Target, a DUF4288 domain-containing protein from Bacillaceae: MYDLFSAKLLFESIPSPKVRPDKIFEERIVLIKAKDQDEVKKIIEKSFPEETFGNGDYGQTTKKLVAILDIFELVDNLEEEPLHLSEVYCRYLSFDEEISPKEAIEKYSLDK

Starting design, a 67-residue minibinder: SPRMSAQALFAAVEADPLGHSEEFVRLILRMHAGDPEARALSAAQKIRLVLVYDTQPPEVRARLKRR

Folding the sequences together gives this model.
């Protein structure tokens, strides 16, 4: 029997060559159908391998799962719904030294 | 005092998730206990509860961990 879980994942994007000394992270929440938390972890590790994307003449970016931040069990099985590995939330996190909350809001706001 | 229906708990949580953290916990614990009303929430409502969970403080989230 399978239950529905949500997993909050943290990814790091690593450019090569590095243009700036900054870190870019991505938070994602995905839904996982599994029998228990151990299986959730195995599915995540298998489904999100490290990936490298080319930027043409501008180098490459490697996206890497760096953490499973939380696993939440919904208990109920929604077998009739195609929800496995569905992403229900995503946001990018960019950290520069001395970036203010106001500057971060302006940089990432969708209301511009 | 009267027990709120699962739909009433969901409505309160959806309207103000941080103001109704206790109602959220009650709803999830009813789901964990197999309550038919809580299990009858739609898939969309249950997905919304996933997003509500993410907004909760760590002490609220800890109360909902099973095993």
């Amino acid at each position: 029997m399978y239950d529905l879980f949500s997993a909050k994942l943290l990814f790091e994007s690593i450019p090569s060559p590095k243009v700036r000394p900054d870190k870019i992270f991505e938070e994602r929440i995905v839904l996982i159908k599994a029998k228990d938390q151990d299986e959730v972890k195995k599915i995540i590790e298998k489904s999100f391998p490290e990936e490298t994307f080319g930027n043409g003449d501008y180098g490459q970016t490697t996206k890497k799962l760096v953490a499973i931040l939380d696993i939440f069990e919904l208990v109920d099985n929604l077998e009739e719904e195609p929800l496995h590995l569905s992403e229900v939330y995503c946001r990018y996190l960019s950290f520069d030294e001395e970036i203010s909350p106001k500057e971060a809001i302006e940089k990432y706001s969708l209301d511009k | 005092s009267p027990r709120m229906s699962a739909q009433a708990l969901f409505a309160a949580v959806e309207a103000d998730p941080l103001g109704h953290s206790e109602e959220f916990v009650r709803l999830i614990l009813r789901m964990h206990a197999g309550d038919p009303e809580a299990r009858a929430l739609s898939a969309a409502q249950k997905i919304r509860l996933v997003l509500v969970y993410d907004t909760q403080p760590p002490e609220v989230r800890a109360r909902l961990k099973r095993r």

The site spanned several target strands and the adjoining loops. Binder helix 4 set I47 and V50 against target L31, V88, S6 and L74, and formed salt bridges from K46 to target D76 and from D54 to target K8. Binder I28, Y53 and L64 gathered around target F72, while Y53 and K65 engaged target D70.

All structures and effects below were computed by a predictive model, not measured. Every mutation was in the binder, and each mutant was compared with the baseline, the best design up to that point.

What R39M with A43P did was boost predicted binding. In helix 3, R39 had only grazed target D76, whereas methionine rested against target V75 and N77, where its flexible, nonpolar chain may have fitted better. In helix 4, A43 had contacted target E81, and proline merely brushed target E80. Neither mutation could be credited alone, and both entered the baseline.

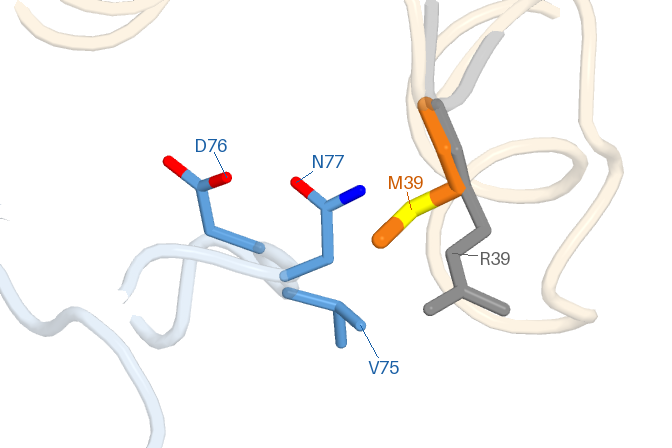
R39M near target V75, D76 and N77, with the old side chain in gray, the new one in orange and target residues in blue. Dashes in these pictures mark polar contacts in a single prediction; the text goes by what most predictions agree on, which may be fewer bonds.

For L51M with R61I, predicted binding deteriorated sharply, and the mutant could not be placed reliably on the target. L51 in helix 4 had lain at the fringe of target V88 and Y89, while R61 in helix 5 had paired with target D70 and leaned on target K112. Isoleucine cannot form that salt bridge, a plausible but unisolated cause. The baseline was kept.

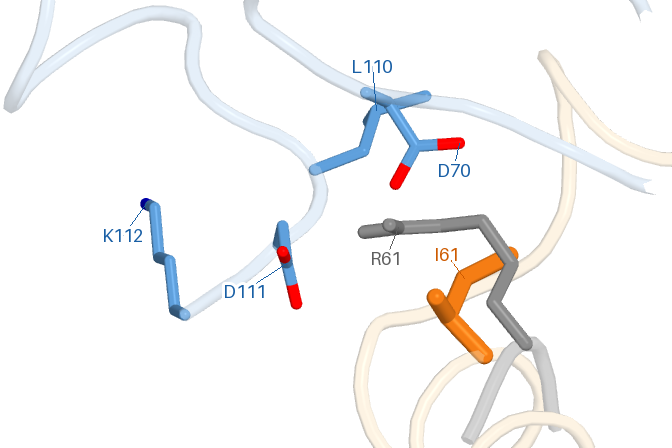
R61I with target D70, L110, D111 and K112.

Under K46G, modelled affinity moved steeply downward, and no dependable complex emerged. The lysine had lain against target L74 and formed a salt bridge with target D76. Glycine offers neither contact and tends to destabilize helices, so both the interface and helix 4 may have suffered. The mutation was dropped.

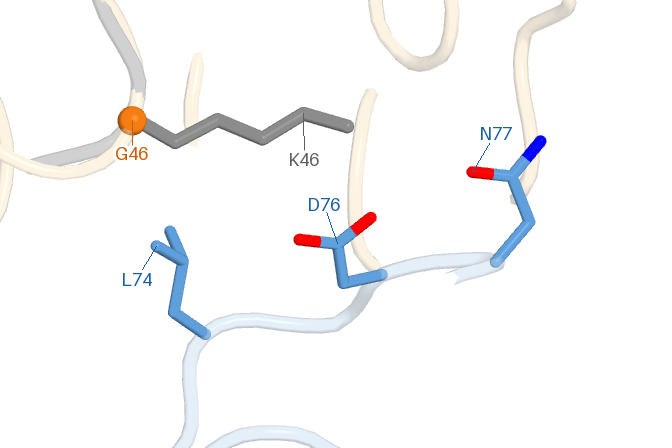
K46G laid onto the baseline pose, with target L74, D76 and N77.

M39Q with K65G greatly reduced predicted binding and left the binding mode uncertain. Glutamine put a polar amide where methionine had met target V75 and N77. Glycine removed a lysine that had reached from the binder's C-terminal loop to the carboxylate of target D70 and the backbone of target I71. Either loss could have mattered, and neither mutation was retained.

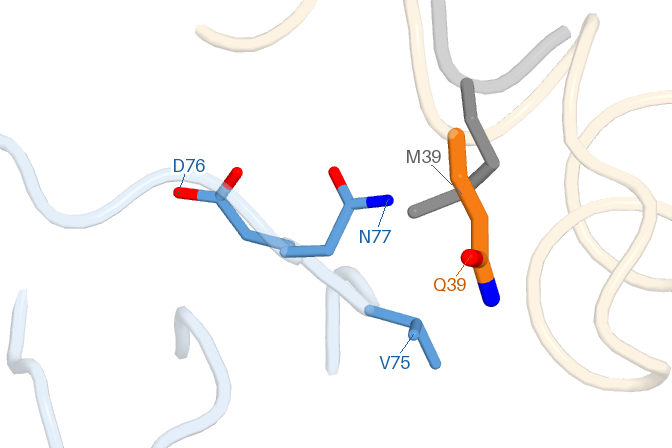
M39Q beside target V75, D76 and N77.

The result for K46R with I47Q was a large deterioration in computed binding, with no trustworthy pose. Arginine preserved the positive charge that had paired with target D76, although in a bulkier group. Glutamine replaced an isoleucine nestled against target L31 and V88, and an amide is probably ill suited to such a hydrophobic patch. The two effects were not separated, and the baseline stood.

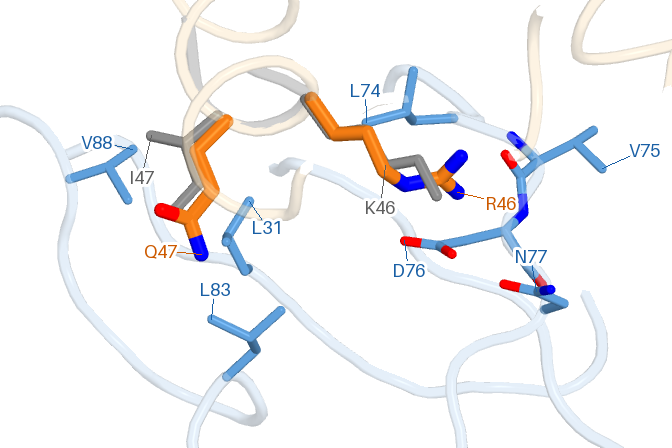
K46R and I47Q laid onto the baseline pose, with target L31, L74, V75, D76, N77, L83 and V88.

Under K65E with R66K, expected affinity fell a long way. Lysine at binder position 66 preserved the arginine's salt bridge to target E73. E65, however, made no consistent contact, losing the links to target D70 and I71. Placing a negative charge near D70 was the likelier cause, and the pair was discarded.

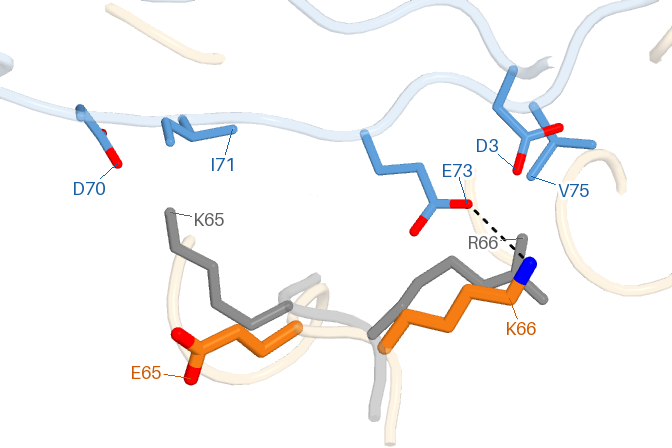
R66K and K65E with target D3, D70, I71, E73 and V75.

What Y53F with R66Y did was reduce predicted binding. In helix 4, phenylalanine still sat against target D70 and F72 but lacked the hydroxyl that had hydrogen-bonded to D70. Y66 gave up the salt bridge to target E73 and found no lasting partner. Binder K65 also lost its bond to the target I71 backbone. New contact between binder P43 and target L78 apparently did not offset these polar losses, and the baseline remained.

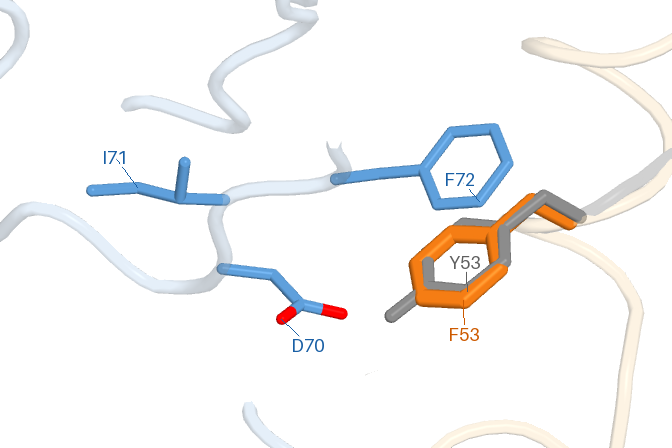
Y53F next to target D70, I71 and F72.

For D54A, modelled binding deteriorated severely, and the model found no convincing placement. The aspartate in helix 4 had contacted target K8 and I29, formed salt bridges with target K8 and K112, and made a backbone hydrogen bond with K112. Alanine was probably too small to supply anything in place of the side-chain interactions. It was not adopted.

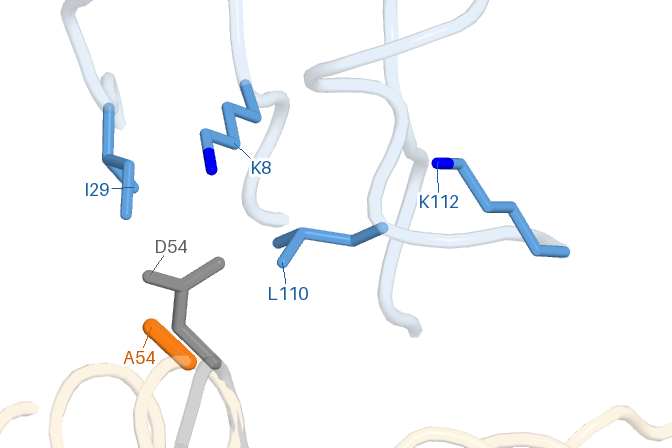
D54A with target K8, I29, L110 and K112.

Under M31V with H32R, both in helix 2, predicted affinity moved far downward. The shorter valine contacted target V75 instead of L74. Arginine kept the histidine's hydrogen bond to the target E73 backbone but lost its contact with V75. The salt bridges from binder K46 to target D76 and from binder R61 to target D70 also disappeared, suggesting a wider shift in fit. Both mutations were set aside.

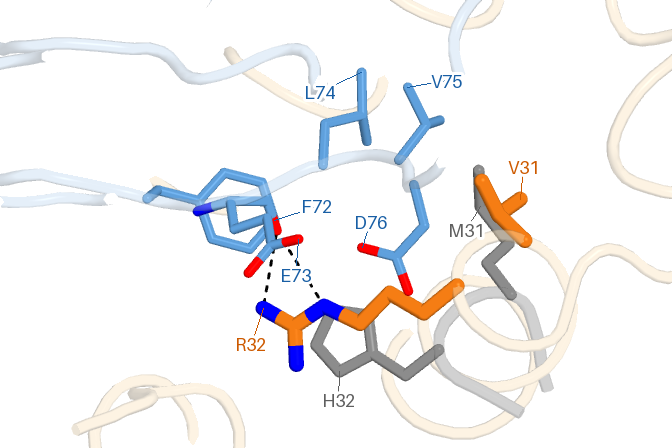
H32R and M31V along target F72, E73, L74, V75 and D76.

L51F with K65M lowered computed binding. The larger phenylalanine made fuller contact with target V88 and Y89, and binder M31 additionally reached target V75. Uncharged M65, though, held neither target D70 nor I71. That loss may have outweighed the added packing, leaving the value of F51 itself unknown. The baseline did not change.

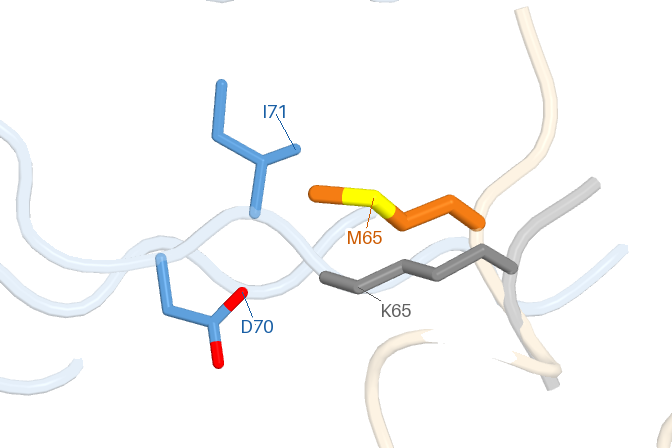
K65M with target D70 and I71.

With V50A and R61P, predicted binding deteriorated heavily, and no credible pose remained. Alanine shortened a helix 4 side chain that had fitted against target S6 and L31, possibly leaving a gap. Proline removed the salt bridge to target D70 and could also have distorted helix 5. Their shares were unresolved, and neither was kept.

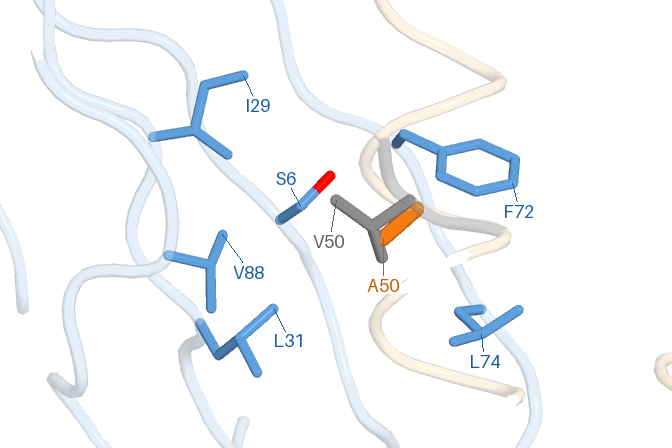
V50A laid onto the baseline pose, with target S6, I29, L31, F72, L74 and V88.

Under D54Q with L64M, modelled affinity dropped steeply, and the complex was poorly defined. Glutamine lacked the charge that had paired with target K8 and K112. In helix 5, methionine replaced a leucine resting on target F72 with a more flexible chain. Either could have loosened the fit, so the pair, which was not retained, implicated neither alone.

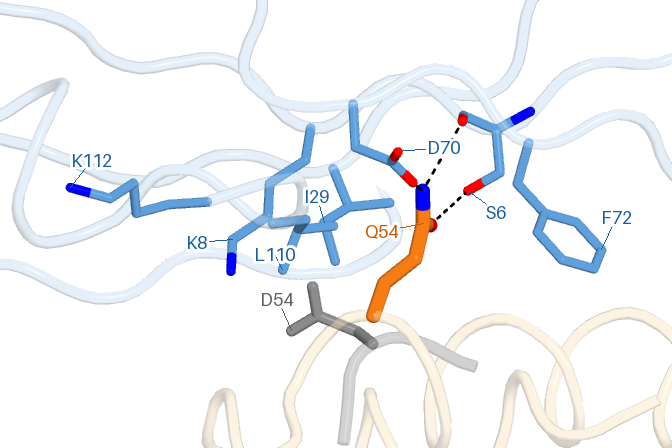
D54Q with target S6, K8, I29, D70, F72, L110 and K112.

What K46I with D54N did was weaken expected binding. Isoleucine only skimmed target L4, L74 and V75, without the salt bridge to D76. Asparagine stayed against target K8 and I29 and hydrogen-bonded to K8, but both of the aspartate's salt bridges were gone. Elsewhere, binder R66 picked up target D76 and V50 reached target L74, while binder M31, I47 and R61 lost their respective contacts with target L74, L31 and D70. The replacement interactions seemed insufficient, and the baseline was unchanged.

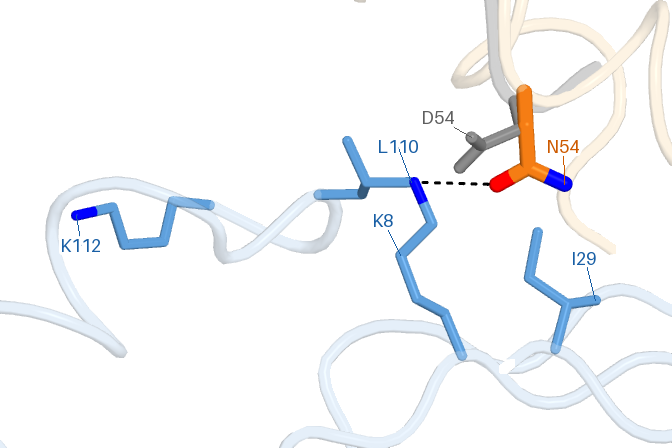
D54N with target K8, I29, L110 and K112.

For Y53M with D54Q, predicted binding worsened greatly, without a reliable model of the complex. Methionine had neither the ring that had lain against target F72 nor the hydroxyl that had bonded to target D70. Glutamine again removed the charge facing target K8 and K112. These neighboring losses may have compounded each other, and both mutations were discarded.

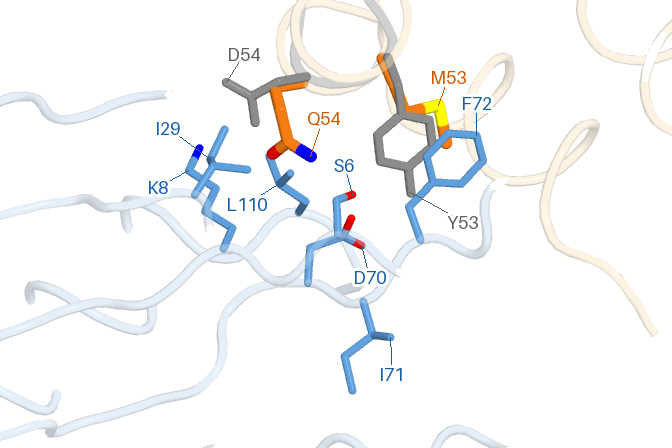
D54Q and Y53M with target S6, K8, I29, D70, I71, F72 and L110.

Under I47L, computed affinity moved downward. Leucine left target L31 and V88 and met target L78 instead. Binder P43 also gained contact with L78, and V50 replaced M31 against target L74. Because leucine and isoleucine match in size and differ in branching, the result suggested that this hydrophobic patch was sensitive to shape. I47 stayed in the baseline.

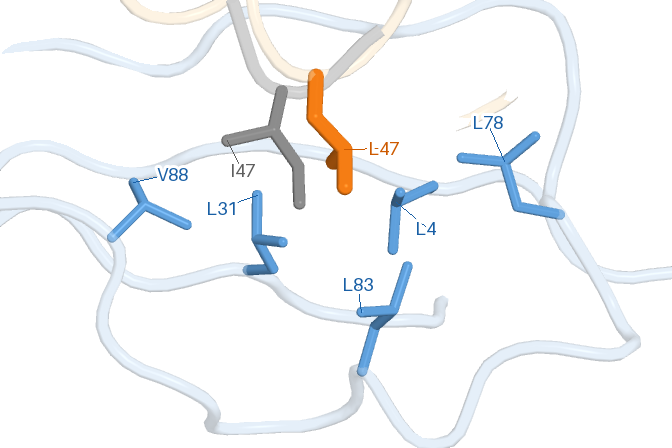
I47L among target L4, L31, L78, L83 and V88.

P43A with K65R reduced modelled binding. Alanine, like proline, made only glancing contact, here with target L78 and E80, and binder V50 gained contact with target F72. Arginine maintained the salt bridge to target D70 but not the hydrogen bond to the target I71 backbone. Lysine's geometry may therefore have mattered as well as its charge, although K65R was not tested alone. The pair was not carried forward.

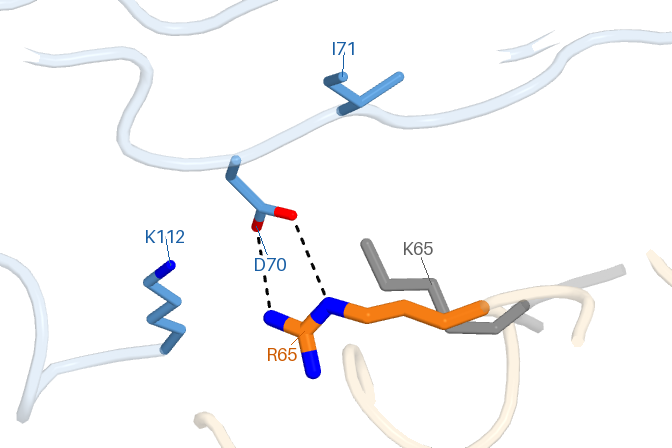
K65R with target D70, I71 and K112.

For D54Y, predicted binding improved. Tyrosine gave up the salt bridges to target K8 and K112 but kept contact with K8 and I29 and extended to target S6, A7, D70 and F72. It hydrogen-bonded to the S6 side chain and to the backbones of S6, A7 and F72. Nearby, binder V50 moved from target S6 to F72 and L74, P43 gained target L78, and I47 lost target L31. A large ring with a polar tip apparently more than repaid the lost charge, as alanine and the amides had not appeared to do. Y54 joined the baseline.

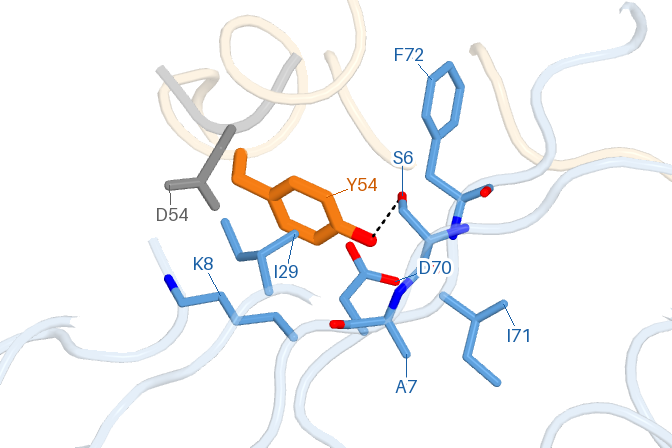
D54Y among target S6, A7, K8, I29, D70, I71 and F72.

Under P43A with T55E, both in helix 4, expected affinity moved upward. Alanine retained the proline's contact with target L78 but not with E81, and neither threonine nor glutamate at position 55 consistently touched the target. Binder I47 regained target L31, while R61 lost a salt bridge to target D111. These contacts did not clearly explain the gain. Both mutations were retained.

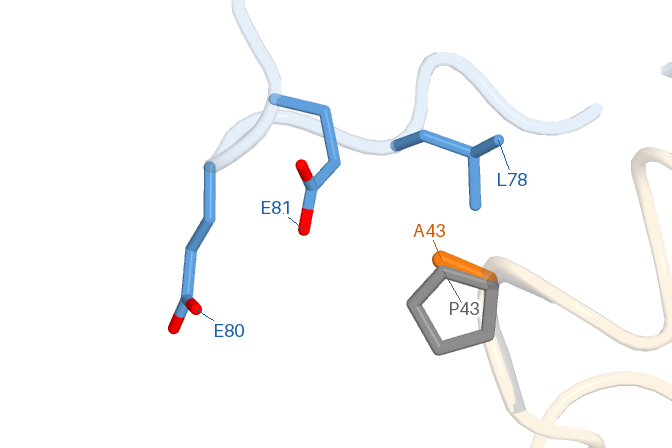
P43A with target L78, E80 and E81.

This last mutant was the best design overall, with a confidently modelled interface and far better predicted binding than the start. It carried R39M, D54Y and T55E, position 43 having returned to alanine.

Final sequence: SPRMSAQALFAAVEADPLGHSEEFVRLILRMHAGDPEAMALSAAQKIRLVLVYYEQPPEVRARLKRR

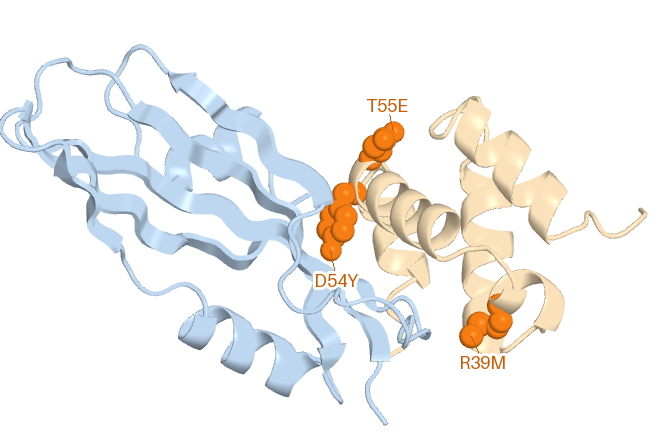
The final complex, with the target in pale blue, the binder in pale orange and side chains that differ from the start as orange spheres.

The predictions favored an interface centered on binder helix 4. The single mutations supported tyrosine at 54 to pack and hydrogen-bond against the target strands, isoleucine at 47 for the patch around target L31 and V88, and a side chain at 46 such as lysine, which paired with target D76. Paired mutations gave less direct support for binder Y53, R61 and K65 as hydrogen-bonding or positively charged partners of target D70, with K65 also reaching the I71 backbone. They likewise favored keeping binder V50 against target F72 and L74, and M31, H32 and M39 along the target loop from L74 to D76. Binder position 43 showed no consistent preference between alanine and proline.

The predictions argued against glycine at binder position 46, alanine at 54 and even the conservative leucine at 47. More tentatively, they disfavored a polar residue at 47, an amide at 54, and any change that removed a partner of target D70 or placed a negative charge beside it.